The target is a YHS domain protein from Flavobacteriaceae, possibly one domain of a longer chain. The site is a patch of loops bearing aromatic and charged side chains, and the binder is a 115-residue nanobody, numbered sequentially along its chain.

Target sequence: MWMSFEFYGQQEAIYNEQNGFIAKGYDVVSYFEKKPEKGIFNFKVNYKGAHLMFSSQVHLELFNSDPEKYFPQYGGWCAYAMAVSGQKVHVNPKTYEIRDAKLYLFYNRYFDNTYSKWLNENPEKLGLQADKYWDQIKNSL

Starting nanobody: QVQLVESGGGLVQAGGSLRLSCAASGFTFSAKDMAWYRQAPGKEREWVAAISSDGSRTKYADSVKGRFTISRDNAKNTVYLQMNSLKPEDTAVYYCYVDIYNEYWGQGTQVTVSA

Co-folded model of the target and the binder:
């Protein structure tokens, strides 16, 4: 099923900042430890205009040392929606995958679990499709 | 600006019925899934029901299945919760909810079910 969302005041945003932060304020480093945790206000960074929070000073320092390693694919937008149509769709920060050392986030609410669809529809192929759409979005600025 | 305004709460005896309404504004209502949550005193806010943007799909918490019905009228930008066979344990503040980049909540409407 195709997801359709309306993004008031956010249609031109490059990065998915839910509640003002990438990954809805979850610590992006914590995903790579397979224990996604909410960040706290004490440990914030601004990276290329995107706002992030971390659960510890150690994670903040790890992010700063190699931001692109930890930054979610496709600006933090839903990987499945990006793959299918290039659409920017909000995510559930608890629904994720680490694949090939990259963080992917997914829409997952009530009636649709796009991570399940991603797994069932060939994640490697979908990843290549999402990469294409994301490059188009970045290059059209 | 996004606004959600609940109404229809009140005091009702066990076994009775209430219908809650949530008037929505500040966004394209017909493009968004909607939900009801509730919070009893001293407890965490819990999900009650959800309805898809076109109204074709609904989902309910187990504690309310068969007793509550969520519906929507996209022409009136309103979502409803019909609550039948009410029990004292349904006593709570009921909140309308939408996720549009940020989470938006109404102010809530009190439902009190007396024995």
């Amino acid at each position: 099923m195709w997801m359709s969302f309306e993004f008031y005041g956010q249609q031109e945003a490059i990065y998915n900042e839910q509640n003002g932060f990438i990954a809805k304020g979850y610590d992006v480093v914590s995903y790579f430890e397979k224990k996604p945790e909410k960040g706290i206000f004490n440990f914030k960074v601004n990276y290329k205009g995107a706002h992030l929070m971390f659960s510890s000073q150690v994670h903040l320092e790890l992010f700063n040392s190699d931001p692109e390693k930890y930054f979610p694919q496709y600006g933090g937008w839903c990987a499945y929606a990006m793959a299918v149509s290039g659409q920017k769709v909000h995510v559930n920060p608890k629904t994720y995958e680490i694949r090939d050392a990259k963080l992917y986030l997914f829409y997952n609410r009530y009636f649709d679990n796009t991570y399940s669809k991603w797994l069932n529809e060939n994640p490697e192929k979908l990843g290549l499709q999402a990469d294409k759409y994301w490059d188009q979005i970045k290059n059209s600025l | 600006q996004v606004q959600l305004v609940e109404s229809g709460g009140g005091l009702v005896q066990a076994g009775g019925s209430l219908r809650l309404s949530c008037a929505a504004s500040g966004f394209t209502f017909s493009a968004k899934d909607m939900a009801w949550y509730r919070q009893a005193p001293g407890k965490e806010r819990e999900w009650v029901a959800a309805i898809s943007s076109d109204g074709s799909r609904t989902k309910y918490a187990d504690s309310v299945k068969g007793r509550f019905t969520i519906s929507r009228d996209n022409a009136k930008n309103t979502v409803y919760l019909q609550m039948n066979s009410l029990k004292p344990e349904d006593t709570a503040v009921y909140y309308c909810y939408v996720d549009i980049y940020n989470e938006y909540w109404g102010q809530g409407t009190q439902v009190t079910v007396s024995a």

At the outset, the binder's CDR2, with help from CDR1 and the framework, surrounds target Tyr110 and Phe111, while CDR3 reaches target Gln10, Asn19, Lys24, His90 and Arg109. All structures and binding outcomes here are computational estimates, and none has been measured. Each variant is built on the current lead, initially the starting nanobody, and compared with it.

Engineered into the current lead, p.Arg57Phe is predicted to loosen binding. In CDR2, Arg57 lies against target Phe111 and hydrogen-bonds to its backbone. Phenylalanine could stack with that ring but cannot donate the bond. The variant has no reliable pose, so its contacts are unknown, and Arg57 stays.

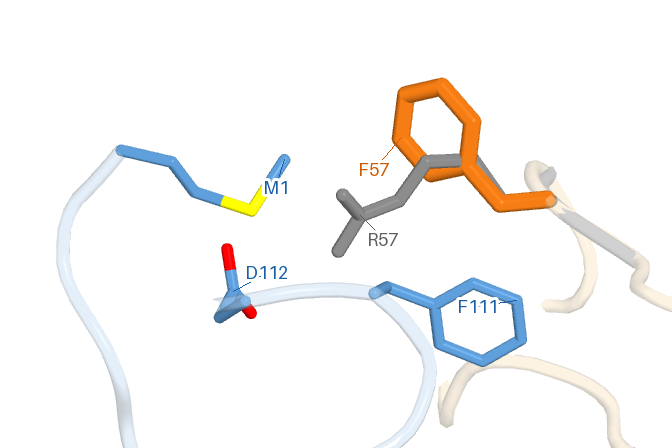
The p.Arg57Phe variant laid onto the earlier pose near target Phe111 and Asp112, with the old side chain gray, the new one orange and target residues blue. The close-ups each come from a single predicted structure, whose polar contacts are dashed; the text goes by what most predictions agree on, which may be fewer bonds.

Predicted binding by the variant with p.Lys32Arg and p.Ser53Lys resembles that of the current lead. Neither position, in CDR1 and CDR2 respectively, holds a steady target contact before or after. The pose shifts: framework Tyr37 gains a hydrogen bond to target Arg109, while CDR3 loses contacts with His90, Asn19 and Lys24. The pair is not kept.

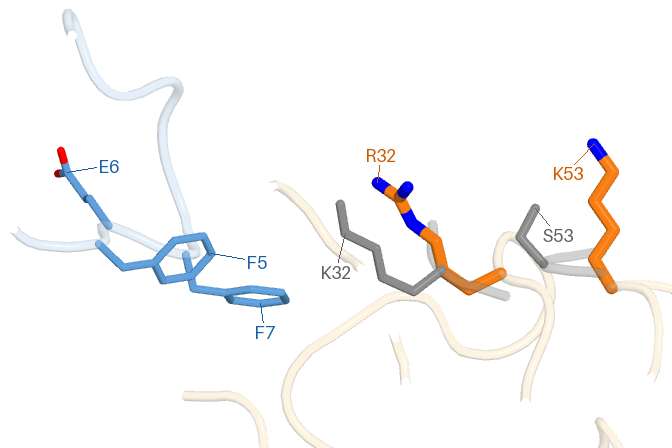
The p.Lys32Arg and p.Ser53Lys substitutions, with target Phe5, Glu6 and Phe7.

In the p.Ala31Ser variant, the binder's modelled hold on the target is essentially unchanged. This CDR1 position makes no lasting contact with or without the hydroxyl. A shift in pose costs binder Tyr101 its contact with target His90 and binder Asn102 its bond to the Asn19 backbone, suggesting that these contribute little. The lead stands.

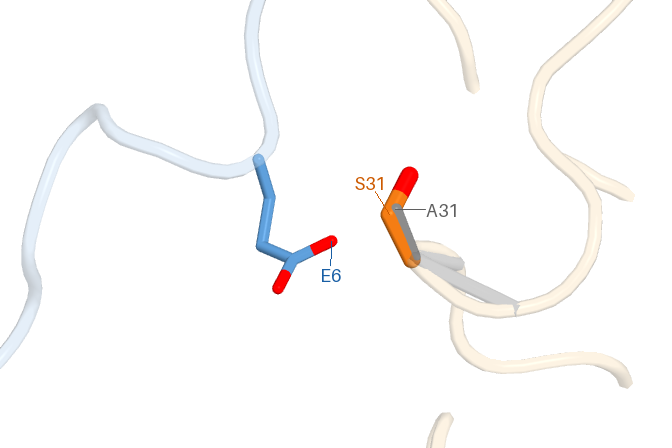
The p.Ala31Ser substitution and target Glu6, with the old binder laid onto the new pose.

In the calculations, p.Tyr101Gln appears to be neutral. The CDR3 tyrosine rests against target Gln10 and His90, whereas glutamine touches His90 and hydrogen-bonds to it through its own backbone. Binder Asp99 also gains a bond to His90 and Tyr37 one to Arg109, while Asn102 releases Asn19. The aromatic ring seems dispensable, but the substitution is not adopted.

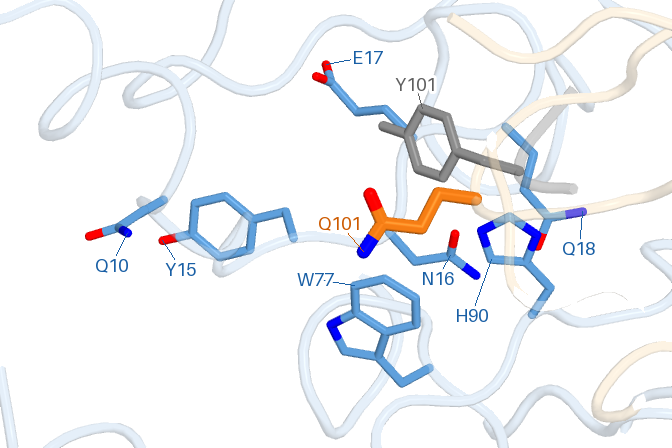
The p.Tyr101Gln substitution, with target residues including Gln10, Trp77 and His90.

Carrying p.Ala31Ser, p.Tyr97Arg and p.Tyr101Gly, the binder forms a predicted interaction far stronger than that of the current lead. Ser31 still has no steady partner. In CDR3, Tyr97 hydrogen-bonds to target Arg109, and its replacement, Arg97, lies against that residue despite their like charges. Gly101 trades side-chain packing for a backbone-to-backbone hydrogen bond with His90. In the shifted pose, binder Asp99 packs against and bonds to target Tyr107, Asn102 bonds to His90 instead of Asn19, and Glu103 leaves Lys24.

Glycine may let the loop approach more closely, and arginines can stack when nearby acids offset their charge. Since p.Ala31Ser alone is neutral, the CDR3 changes are the likelier cause, though neither is isolated. All three enter the new lead.

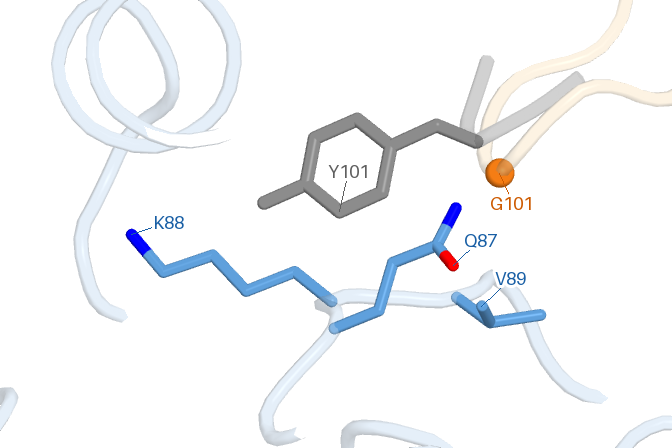
The p.Tyr101Gly substitution beside target Gln87, Lys88 and Val89, with the old binder laid onto the new pose.

Introduced together, p.Arg97Tyr and p.Asn102Asp greatly loosen predicted binding. Tyr97 recovers its hydrogen bond to target Arg109, but Asp102 gives up the asparagine's hold on His90 and only grazes Asn19. The pose moves, restoring the salt bridge from binder Glu103 to target Lys24 while breaking the Asp99 bond to Tyr107 and the Gly101 bond to His90. The arrangement along His90 and Tyr107 thus seems the more valuable one, although either substitution could be what undoes it. Both are discarded.

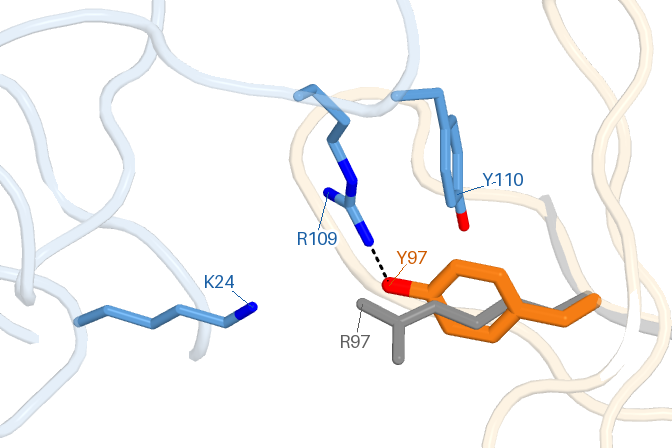
The p.Arg97Tyr substitution near target Lys24, Arg109 and Tyr110, with the old binder laid onto the new pose.

Computed binding by the p.Asn102Val variant surpasses that of the current lead. The CDR3 asparagine hydrogen-bonds to target His90, whereas valine, in a shifted pose, sits against both His90 and Gln10. A compact nonpolar side chain is cheaper to remove from water than an amide, which may more than repay the lost bond. Val102 is carried forward.

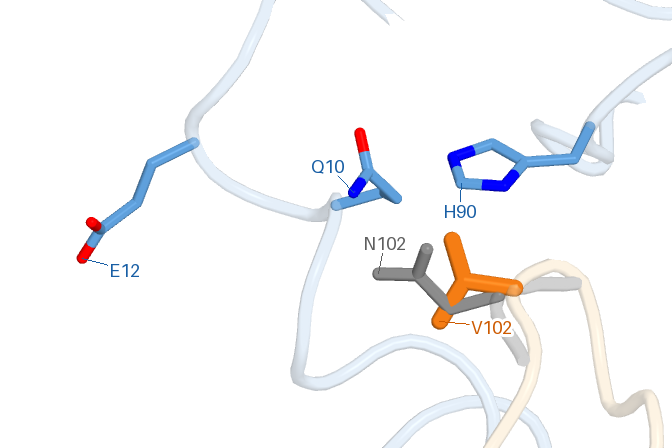
The p.Asn102Val substitution, with target Gln10, Glu12 and His90.

In the variant with p.Gly26Asn and p.Lys59Arg, the binder's predicted hold is weaker. Position 26 in CDR1 has no steady contact in either form. In CDR2, Lys59 touches target Phe111 and hydrogen-bonds to the Tyr110 backbone, and arginine keeps only the packing. Its broader tip may fit that backbone poorly, though losing a flexible glycine could also matter. Neither is retained.

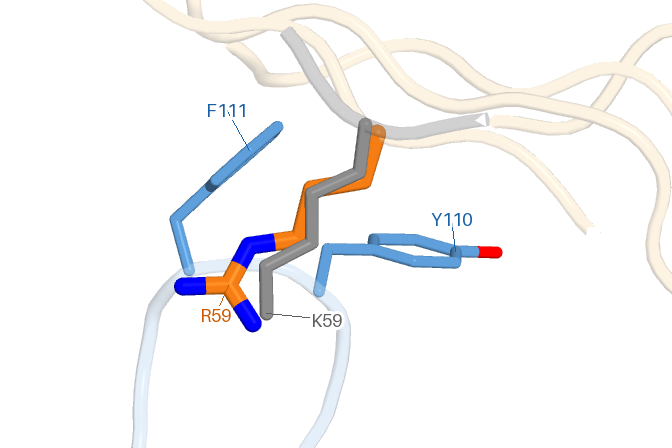
The p.Lys59Arg substitution, with target Tyr110 and Phe111.

By the modelling, p.Ile51Trp appears to compromise binding severely. Both residues merely brush target Phe111, so the contacts do not explain the loss. This CDR2 position usually points into the nanobody core, where a bulky indole might distort the loop. Ile51 stays.

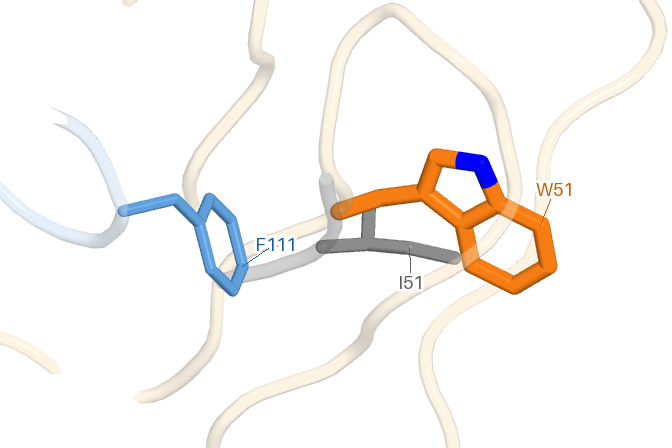
The p.Ile51Trp substitution, with target Phe111.

Carrying p.Tyr104Phe, the binder forms a modelled interaction that roughly matches that of the current lead. At the end of CDR3, tyrosine skims target Tyr8 and Gly9, while phenylalanine settles against Gln10. The hydroxyl seems unnecessary, but removing it brings no clear benefit, and the lead is unchanged.

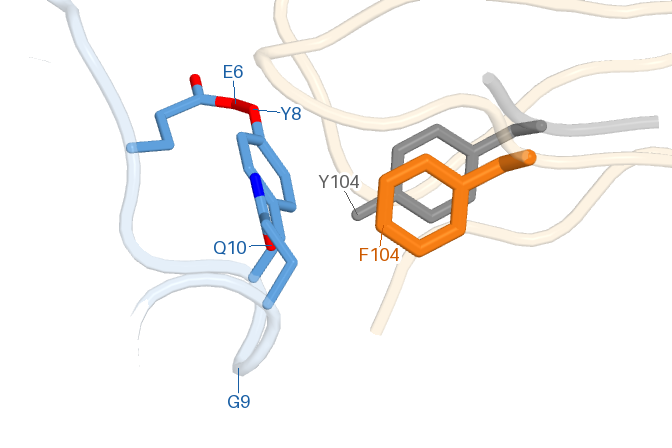
The p.Tyr104Phe substitution, with target Glu6, Tyr8, Gly9 and Gln10.

Placed in the current lead, p.Arg57Ile is predicted to loosen binding sharply, leaving no dependable pose. By now Arg57 lies against target Phe111 without its original hydrogen bond, so that bond cannot explain why both phenylalanine and isoleucine fare badly. Arginine's reach and flat, charged tip may suit the aromatic ring better than either hydrophobic replacement. It remains in place.

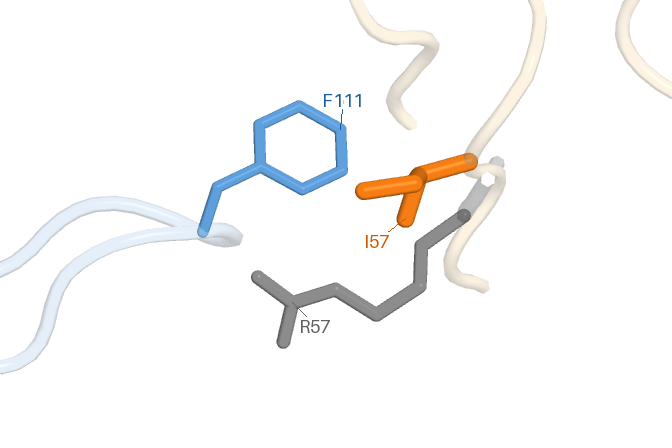
The p.Arg57Ile substitution, with target Phe111.

Expected binding by the p.Tyr104Thr variant trails that of the current lead. Threonine loses the faint contact with target Tyr8 and Gly9, and a hydrogen bond from binder Tyr37 to target Arg109 disappears. Given that phenylalanine is tolerated, a ring here may help support the surrounding interface. Tyr104 is kept.

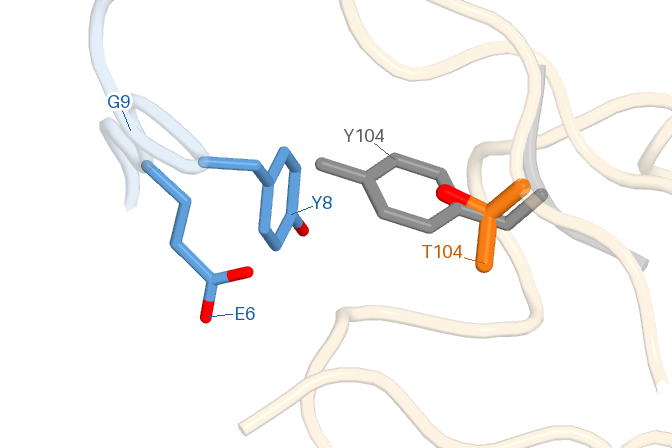
The p.Tyr104Thr substitution, with target Glu6, Tyr8 and Gly9.

In the variant with p.Asp33Pro and p.Ser53Lys, the binder's computed hold is stronger. In CDR1, Asp33 presses against target Phe111, whereas proline only lightly meets Phe111 and Asp112. Position 53 still lacks a steady contact. Proline may stiffen the loop, and it removes a negative charge near target Asp112. Lys53 appeared earlier in a neutral pair, which hints that proline matters more, but neither is tested alone. Both join the lead.

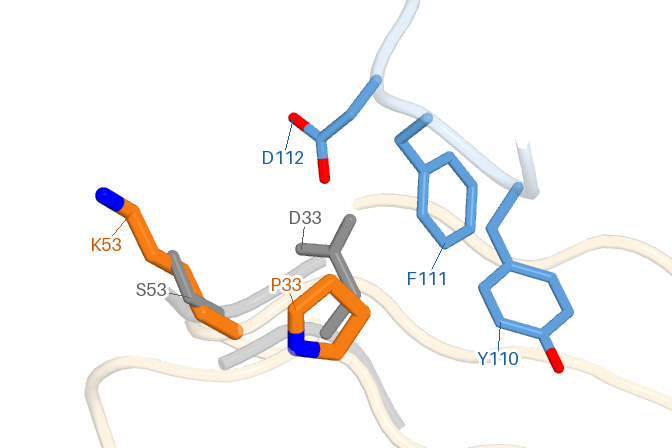
The p.Asp33Pro and p.Ser53Lys substitutions, with target Tyr110, Phe111 and Asp112.

Per the predictions, p.Asp99Glu with p.Val102Ala appears to compromise binding heavily. In the lead's CDR3, Asp99 packs against and hydrogen-bonds to target Tyr107, and Val102 covers His90. The variant cannot be placed with confidence. The longer acid may overshoot its partner and alanine may be too small for the histidine, but their effects cannot be separated. Both are dropped.

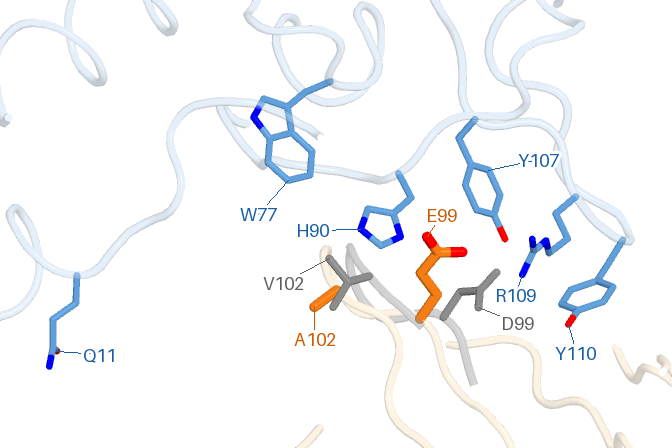
The p.Asp99Glu and p.Val102Ala substitutions, with target residues including His90, Tyr107 and Arg109.

Carrying p.Glu103Phe, the binder forms a predicted interaction much weaker than that of the current lead. In the lead, this CDR3 glutamate lies against target His90 and hydrogen-bonds to it, while the variant yields no trustworthy pose. Phenylalanine cannot make that bond and removes an acid that may balance nearby arginines. Glu103 stays.

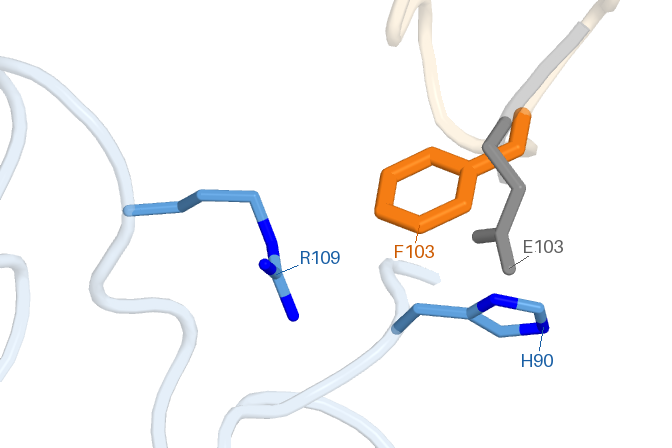
The p.Glu103Phe variant laid onto the earlier pose, with target His90 and Arg109.

The best design overall carries p.Ala31Ser, p.Asp33Pro, p.Ser53Lys, p.Tyr97Arg, p.Tyr101Gly and p.Asn102Val. It has a confidently modelled interface and is predicted to bind far better than the starting nanobody.

Final sequence: QVQLVESGGGLVQAGGSLRLSCAASGFTFSSKPMAWYRQAPGKEREWVAAISKDGSRTKYADSVKGRFTISRDNAKNTVYLQMNSLKPEDTAVYYCRVDIGVEYWGQGTQVTVSA

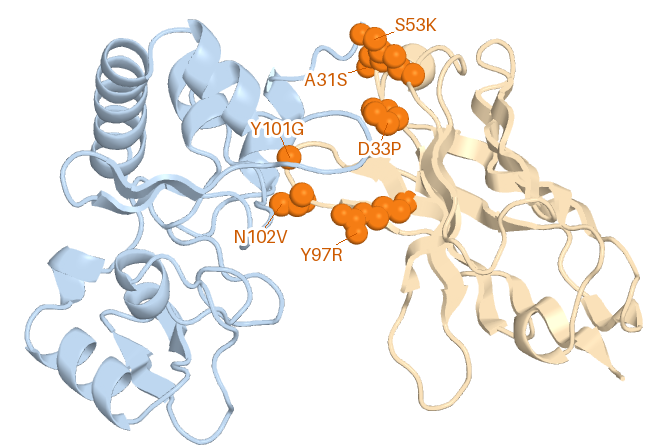
The whole final complex, with the target pale blue, the binder pale orange and side chains that differ from the start as orange spheres.

The predictions favor a binder that encloses target Tyr110 and Phe111. Small residues at binder positions 35, 50 and 52 line these rings, Tyr37 and Arg97 hydrogen-bond to Tyr110, Lys59 reaches its backbone, and Arg57 lies against Phe111. They also favor a CDR3 that follows target His90 and Tyr107, with a short acid at 99, glycine at 101, a compact hydrophobe at 102 and glutamate at 103. Arg97 is accommodated beside target Arg109, though support for positions 97, 99 and 101, like that for Pro33, comes from combined substitutions.

The models argue against phenylalanine or isoleucine at 57, tryptophan at 51, phenylalanine at 103 and replacing the ring at 104 with threonine. Even the conservative swaps at 59 and 99 occur in variants predicted to be weaker, and regaining the salt bridge to target Lys24 does not appear to make up for losing His90 and Tyr107.